# Nanobody substitutions at an acylphosphatase interface

The target is acylphosphatase from Bacteroidota.

Target sequence: MKTVRLIIKGKVQGVFYRATAKDVADLTGVKGWVKNLPDNNVEITATATEETLQKFINWCKQGPPKARVDDVIVEELDLEEFNGFRIIR

Starting nanobody, numbered sequentially along the chain: EVQLVESGGGLVQPGGSLRLSCAASGYTFRYNAVGWYRQAPGKGREFVAAIDWSGSTNYADSVKGRFTISRDNSKNTVYLQMNSLRAEDTAVYYCAAVDSARGGKLYWGQGTQVTVSS

Here is the predicted structure of the unmutated complex.
């Protein structure tokens, strides 16, 4: 189990990114949260097995159909446990 | 090309049971997580249950102890056994799958209606 912070850059707000990320996270067993940042990027904190995180990060690089993802910055964090995956304001 | 086809929906009385099936075609289904979502009238879509390729399951709190997800990889089919059904379980139920091996595309079925009513 690992915890990562992801910063999703591009046209990623107002395109259902957070809602779709929650759908993918719930389906794959990723725990954590997603929120919009003031700089128009999206931040995710995600906890899962290394294999599951790799699959989830691959989705994050694509995003939903209307998104344009320019970059995904990955930072490993100290392990943190979560109950489910939440969208945060 | 991944296709997901749901079946098994219907009208049932409170306290009753239904079993939903999701049949998949396409080579990536067996290597990915598959699950169920539902959407009630006037509400957003919500997660119900998922099962991954290793058999690990995850459930929404609202269905734990009442619903059971399972998969049969030989038939490329995922099942949702729904027991002790309540009026609030009334929704269109969608099968979903993620092709995480090739960029994480999310696939949806067409949905099957479940109605719990007296």
């Amino acid at each position: 189990m690992k915890t990562v912070r992801l910063i999703i850059k591009g046209k990623v707000q107002g395109v259902f990114y957070r809602a779709t990320a929650k759908d993918v996270a719930d389906l794959t067993g990723v725990k954590g949260w997603v929120k919009n940042l003031p700089d128009n990027n999206v931040e995710i904190t995600a906890t899962a097995t290394e294999e599951t995180l790799q699959k989830f990060i691959n989705w994050c690089k694509q995003g939903p159909p209307k998104a344009r993802v320019d970059d995904v910055i990955v930072e490993e964090l100290d392990l943190e446990e979560f109950n489910g995956f939440r969208i945060i304001r | 090309e991944v296709q997901l086809v749901e079946s098994g929906g219907g009208l049932v009385q409170p306290g009753g049971s239904l079993r939903l099936s999701c049949a998949a075609s396409g080579y990536t289904f067996r290597y990915n997580a598959v699950g169920w979502y539902r959407q009630a009238p006037g509400k957003g879509r919500e997660f119900v249950a998922a099962i991954d390729w290793s058999g690990s399951t995850n459930y929404a709190d609202s269905v734990k102890g009442r619903f059971t997800i399972s998969r049969d990889n030989s038939k490329n089919t995922v099942y949702l056994q729904m027991n002790s059904l309540r009026a609030e379980d009334t929704a269109v139920y969608y099968c979903a799958a993620v092709d995480s091996a090739r960029g994480g595309k999310l696939y949806w079925g067409q949905g099957t209606q479940v109605t719990v009513s007296s």

Every structure and binding outcome here is a computed prediction, with no measurement behind it.

## CDR2 and CDR1 around target L27

For the N58R variant, the predicted binding affinity improves. In the binder's CDR2, N58 only grazes target D26. Arginine hydrogen bonds to the backbone of target D26 and L27 and lies against T28 and G29, so its length probably helps it reach the exposed backbone where this helix ends. The variant becomes the incumbent.

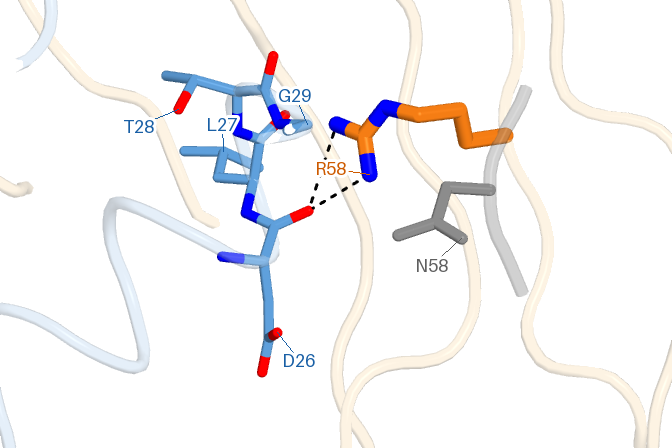
N58R beside target D26, L27, T28 and G29, with the old side chain gray, the new one orange and target residues blue. The close-ups each come from a single predicted structure, whose polar contacts are dashed; the text goes by what most predictions agree on, which may be fewer bonds.

In the presence of G35L, modelled binding appears greatly diminished. Binder G35, in CDR1, makes glancing contact with target L27. With leucine there is no reliable pose to inspect, though one plausible reading is that the absence of a side chain leaves room for L27. Glycine stays.

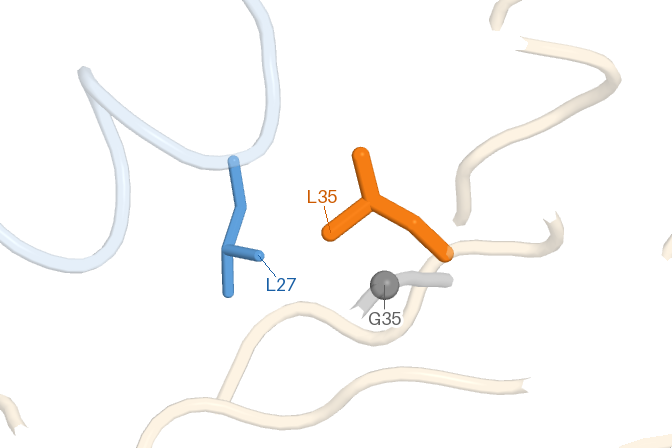
G35L beside target L27.

## CDR3 and CDR2 along the target helices

When introduced into this binder, L106V is predicted to impair binding. Binder L106, in CDR3, rests against target D23, whereas valine merely brushes target V24. The shorter side chain, branched close to the backbone, probably cannot reach as far across the helix. The incumbent keeps leucine.

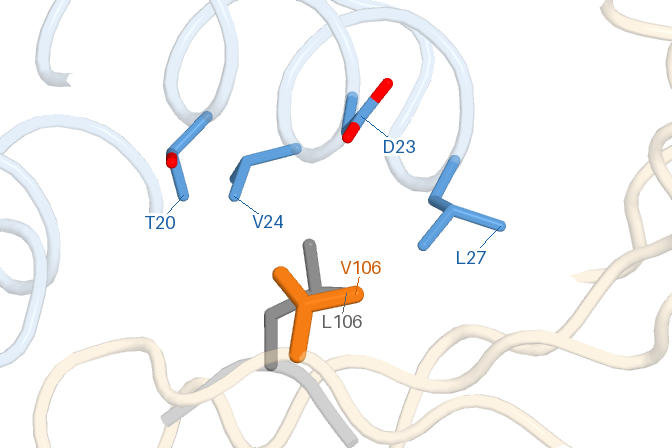
L106V with target T20, D23, V24 and L27.

Per the model, G104L probably enhances recognition of the target. Binder G104 offers a backbone hydrogen bond to target W59. Leucine instead packs against target V24, K55 and W59, bridging two helices. An aliphatic side chain suits a surface made of a valine, an indole ring and the hydrocarbon stem of a lysine, and burying that surface likely explains the gain. L104 is carried forward.

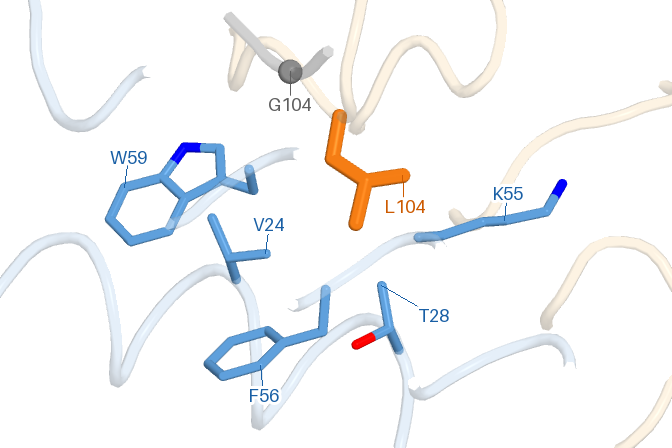
G104L with target V24, T28, K55, F56 and W59.

The mutant combining R58N and G103N should bind far more avidly than the incumbent, according to the prediction. Binder G103 hardly meets target W59, but asparagine hydrogen bonds to the backbone of target N58 and W59, packs against that same N58 and hydrogen bonds to target Q62. The binder's own N58, now restored, exchanges arginine's contacts for hydrogen bonds to target K31 and the D26 backbone.

Elsewhere, binder D61 gains a hydrogen bond to target N83, and binder A96 and S100 settle against target L27 and K55, respectively. The new polar network is an attractive explanation, but neither substitution is tested alone. Both enter the incumbent.

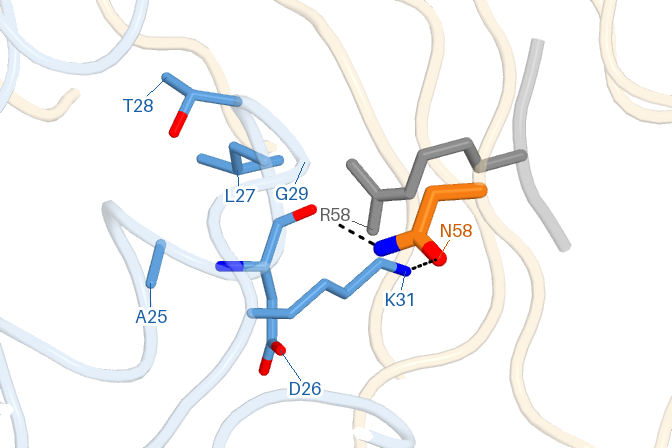
R58N beside target D26, L27, G29 and K31.

For the variant with A50P and N103Q, the computed affinity declines sharply. Proline contacts target L27 as alanine does. Glutamine keeps the hydrogen bond to target Q62 and still lies against target N58, but loses the bonds to the target backbone, perhaps because its amide sits a methylene too far out. Binder W53 also leaves target T28 and K55, which could reflect proline disturbing CDR2. Either substitution may be responsible, and neither is kept.

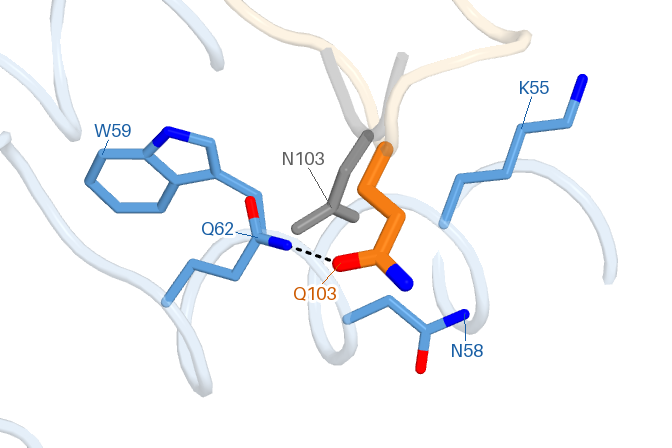
N103Q with target K55, N58, W59 and Q62.

## The hydrophobic patch at target V24, L27 and W59

With V98Q present, predicted binding appears much weaker. Binder V98 packs against target L27, while glutamine only skims V24, L27, T28 and W59. Binder A96 also loses L27, although binder A33 gains it. A polar amide on this largely nonpolar surface probably gives up water without finding a partner in return. Valine stays.

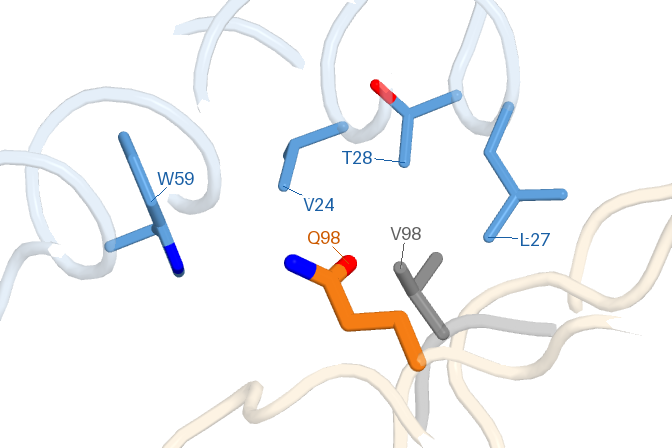
V98Q with target V24, L27, T28 and W59.

Introduced together, V98L and L106F are expected to impair binding severely. Phenylalanine packs against target D23, V24 and L27, where binder L106 now makes only marginal contacts. However, L98 loses valine's close fit to target L27, and binder L104 comes away from target V24. The larger side chains may crowd their neighbours, so added hydrophobic bulk need not help. Both are discarded.

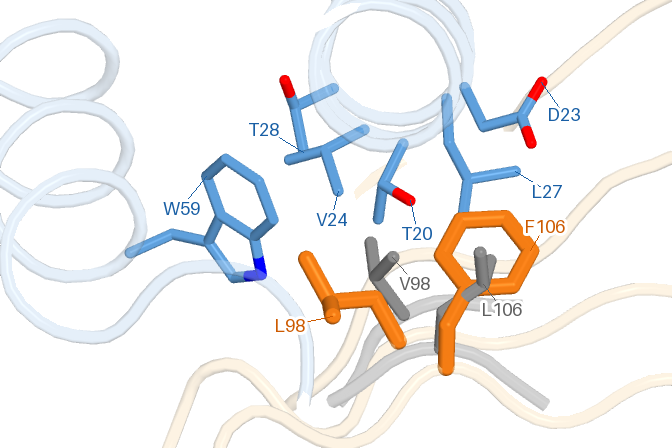
V98L and L106F with target T20, D23, V24, L27, T28 and W59.

Per the model, L104R probably weakens recognition a great deal. In the incumbent, binder L104 nestles among target V24, T28, K55 and W59. Arginine abandons them for target N58, and binder Y37 stops packing against target L27. A charged group is likely hard to accommodate in this niche, particularly beside a lysine. Leucine is retained.

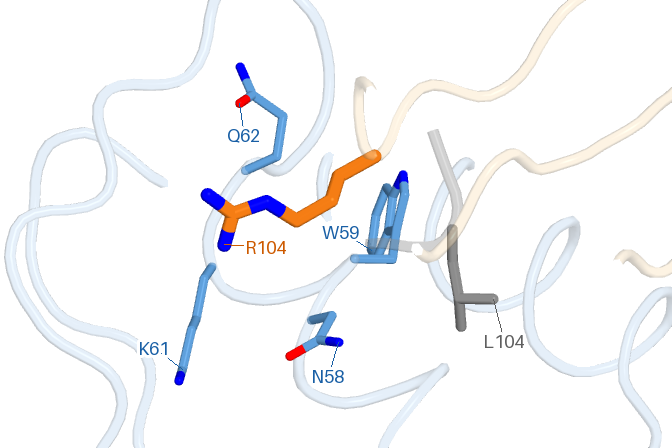
L104R with target N58, W59, K61 and Q62, the old binder superimposed on the new pose.

The mutant carrying G35N and S100L is predicted to bind far less avidly than the incumbent. Binder G35 lies close to target L27 and binder S100 rests on target K55, but the variant has no dependable pose from which to read new contacts. The result echoes G35L, although leucine at 100 may contribute. Neither substitution goes forward.

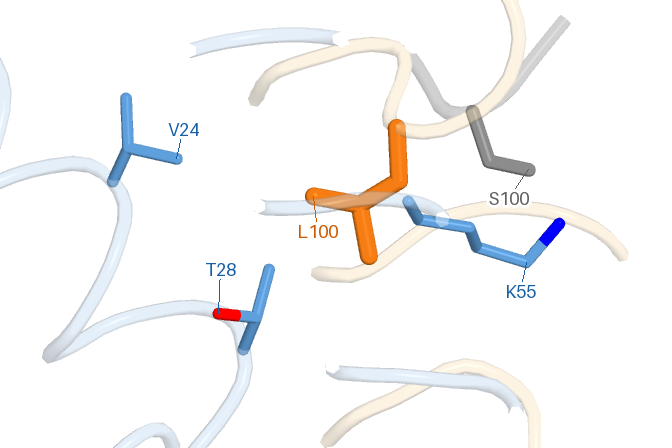
S100L with target V24, T28 and K55, the variant superimposed on the earlier design's pose.

## Target G29 and K31, and the helix bearing Q62

For the variant with G35S and N58F, the predicted affinity falls steeply, and its placement on the target is again uncertain. Phenylalanine cannot reproduce the hydrogen bonds from binder N58 to target K31 and the D26 backbone, and even serine may be too large near target L27. The two effects cannot be separated, and the incumbent stands.

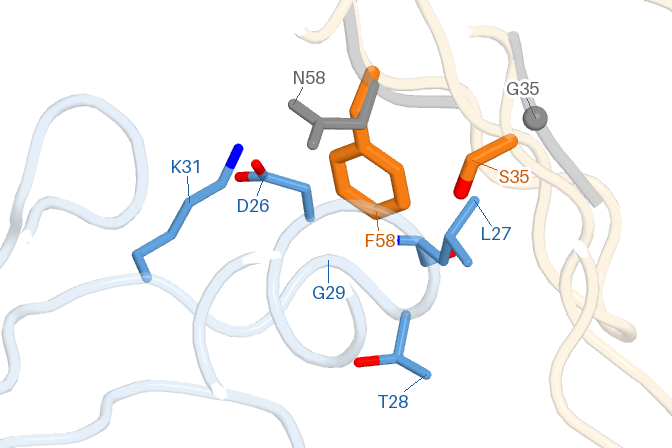
G35S and N58F with target D26, L27, T28, G29 and K31, the variant superimposed on the earlier design's pose.

In the presence of N58K, computed binding appears strongly diminished. Lysine forms a salt bridge with target D26 in place of asparagine's hydrogen bonds to D26 and K31. Further away, binder N103 loses its bonds to the backbone of target N58 and W59. This suggests that the new ion pair comes with a shift in how the nanobody sits, at the expense of CDR3. Lysine is not adopted.

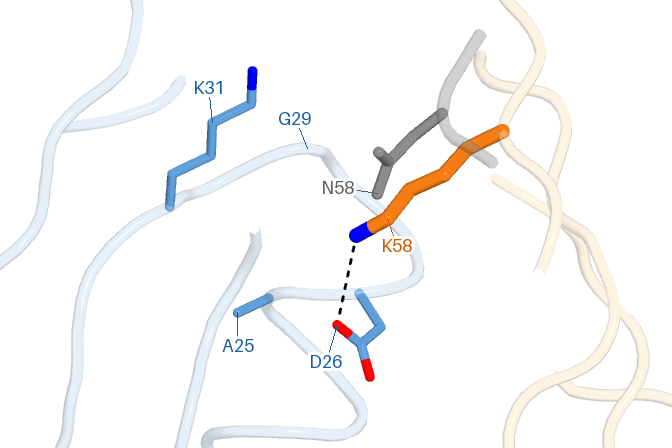
N58K with target A25, D26, G29 and K31.

When introduced into this binder, N58D and N103Q greatly impair predicted binding. Aspartate replaces asparagine's hydrogen bonds with a salt bridge to target K31. Glutamine loses the hydrogen bonds of N103 and scarcely reaches target N58, W59 and Q62. Both variants containing Q103 therefore lack its predecessor's backbone bonds, which hints that length matters, although neither isolates the substitution. The pair is dropped.

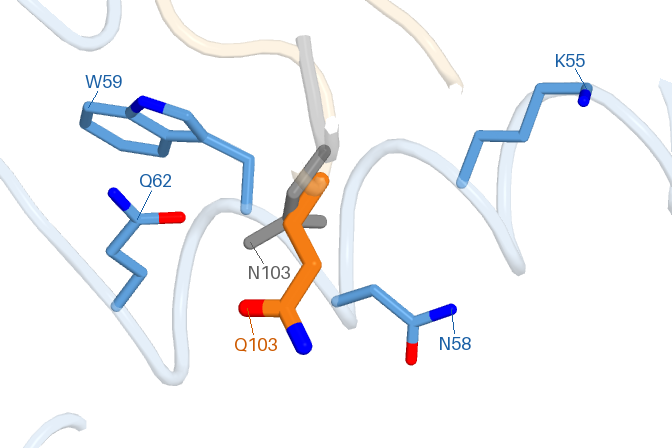
N103Q beside target K55, N58, W59 and Q62.

## The surface around target T28, G29 and K55

Per the model, V98F with S100V probably impairs recognition. Phenylalanine trades valine's contact with target L27 for packing against V24, T28 and W59, while V100 meets target K55 as serine does. Binder N103 gains a backbone hydrogen bond with target Q62 but loses those to target N58 and W59. The ring may win its packing by displacing the rest of CDR3. Neither change is kept.

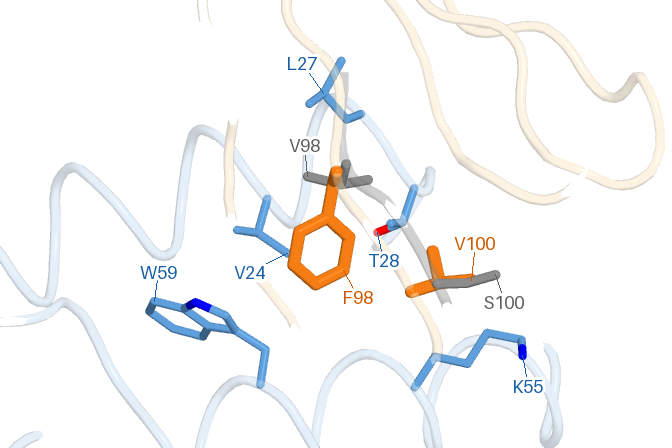
V98F and S100V with target V24, L27, T28, K55 and W59.

The N58T mutant is expected to bind about as well as the incumbent. Threonine gives up the hydrogen bonds to target D26 and K31 and only brushes G29, and binder D61 loses its bond to target N83. Those interactions thus seem dispensable. Unlike N58K, this substitution leaves the bonds of binder N103 intact, which may explain the difference. With no clear gain, asparagine remains.

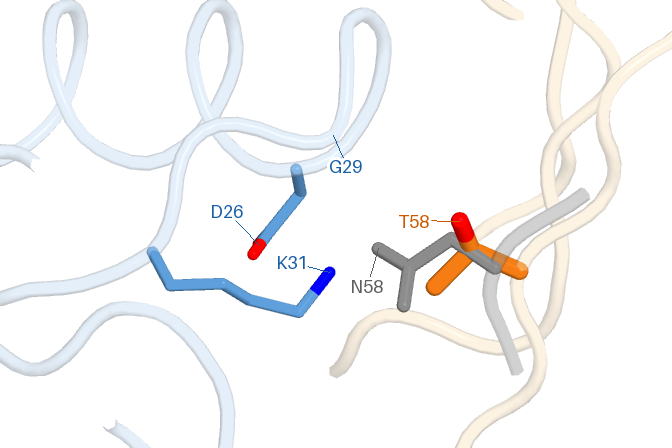
N58T with target D26, G29 and K31.

For the variant with D52Y and S100T, the modelled affinity drops a long way. Binder D52 hardly reaches target T28, whereas tyrosine covers T28 and G29 and hydrogen bonds to the G29 backbone. Threonine preserves the contact with target K55. Binder N58 loses its hydrogen bonds and binder A96 leaves target L27, but given the tolerance of N58T, the contacts do not readily explain so large a decline. The incumbent is unchanged.

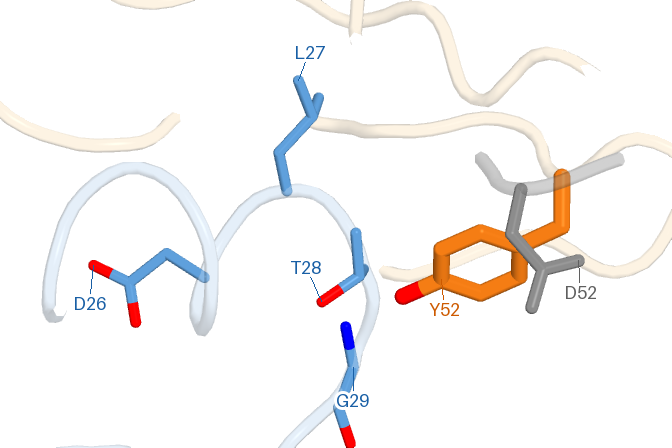
D52Y with target D26, L27, T28 and G29.

In the presence of A33P and S100V, predicted binding appears diminished. Locally little changes: proline, like alanine, grazes target L27 and T28, and valine still rests on target K55. However, binder W53 loses target T28 and K55, and binder V98 loses target L27. Either substitution could be acting indirectly through loop shape, and neither is retained.

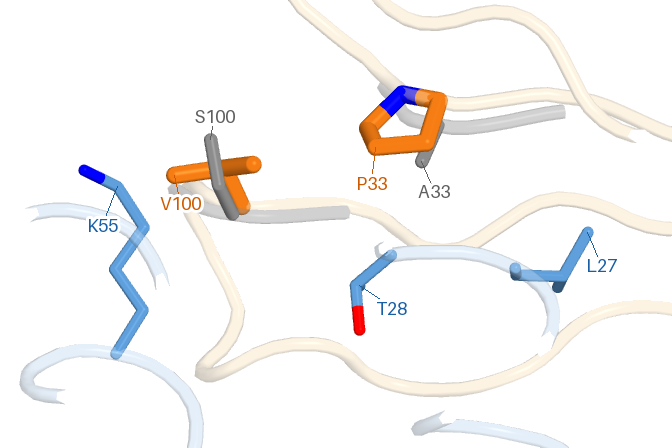
A33P and S100V with target L27, T28 and K55.

## What the target surface asks of a binder

The best design overall carries G103N and G104L, with binder position 58 back at its original asparagine. It is predicted to bind far better than the starting nanobody, and its interface is modelled with confidence.

Final sequence: EVQLVESGGGLVQPGGSLRLSCAASGYTFRYNAVGWYRQAPGKGREFVAAIDWSGSTNYADSVKGRFTISRDNSKNTVYLQMNSLRAEDTAVYYCAAVDSARNLKLYWGQGTQVTVSS

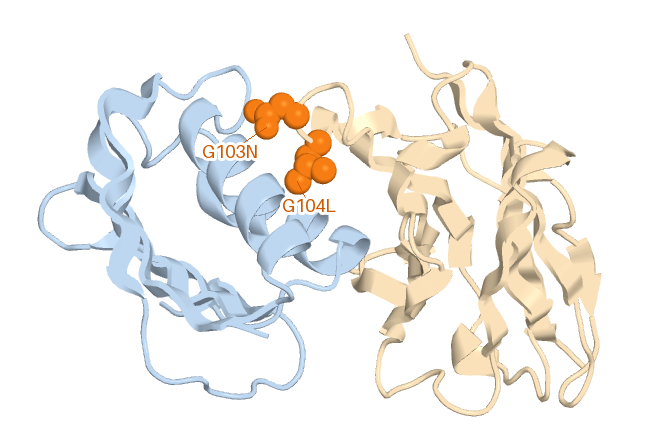
The whole final complex, with the target pale blue, the binder pale orange and the side chains that differ from the start as orange spheres.

The predictions favor a CDR3 that pairs hydrophobic packing with well-placed hydrogen bonds. At binder position 104 that means leucine, filling the niche among target V24, T28, K55 and W59. At 103 it appears to mean a short amide that reaches target Q62 and the backbone of target N58 and W59, though asparagine's contribution is never isolated.

Around target L27, they favor compact residues: binder V98, A50 and A96, with glycine at 35. The framework supports this arrangement, with binder Y37 hydrogen bonding to the backbone of target D23, R45 forming a salt bridge to that aspartate and W108 packing against it, while binder F47 covers target D26. Binder W53 and S100 rest on target K55. At binder position 58, the small neutral side chains of asparagine and threonine serve about equally in the final setting, and arginine's benefit is seen only with the original CDR3.

The predictions disfavor arginine at binder position 104, glutamine at 98, valine at 106 and lysine at 58. Every variant that adds a side chain at 35, enlarges 98 or 100, lengthens 103 or introduces proline at 33 or 50 also fares worse, although most carry a second substitution. On this surface, a new salt bridge or aromatic contact is not predicted to pay when the existing contacts of CDR3 loosen with it.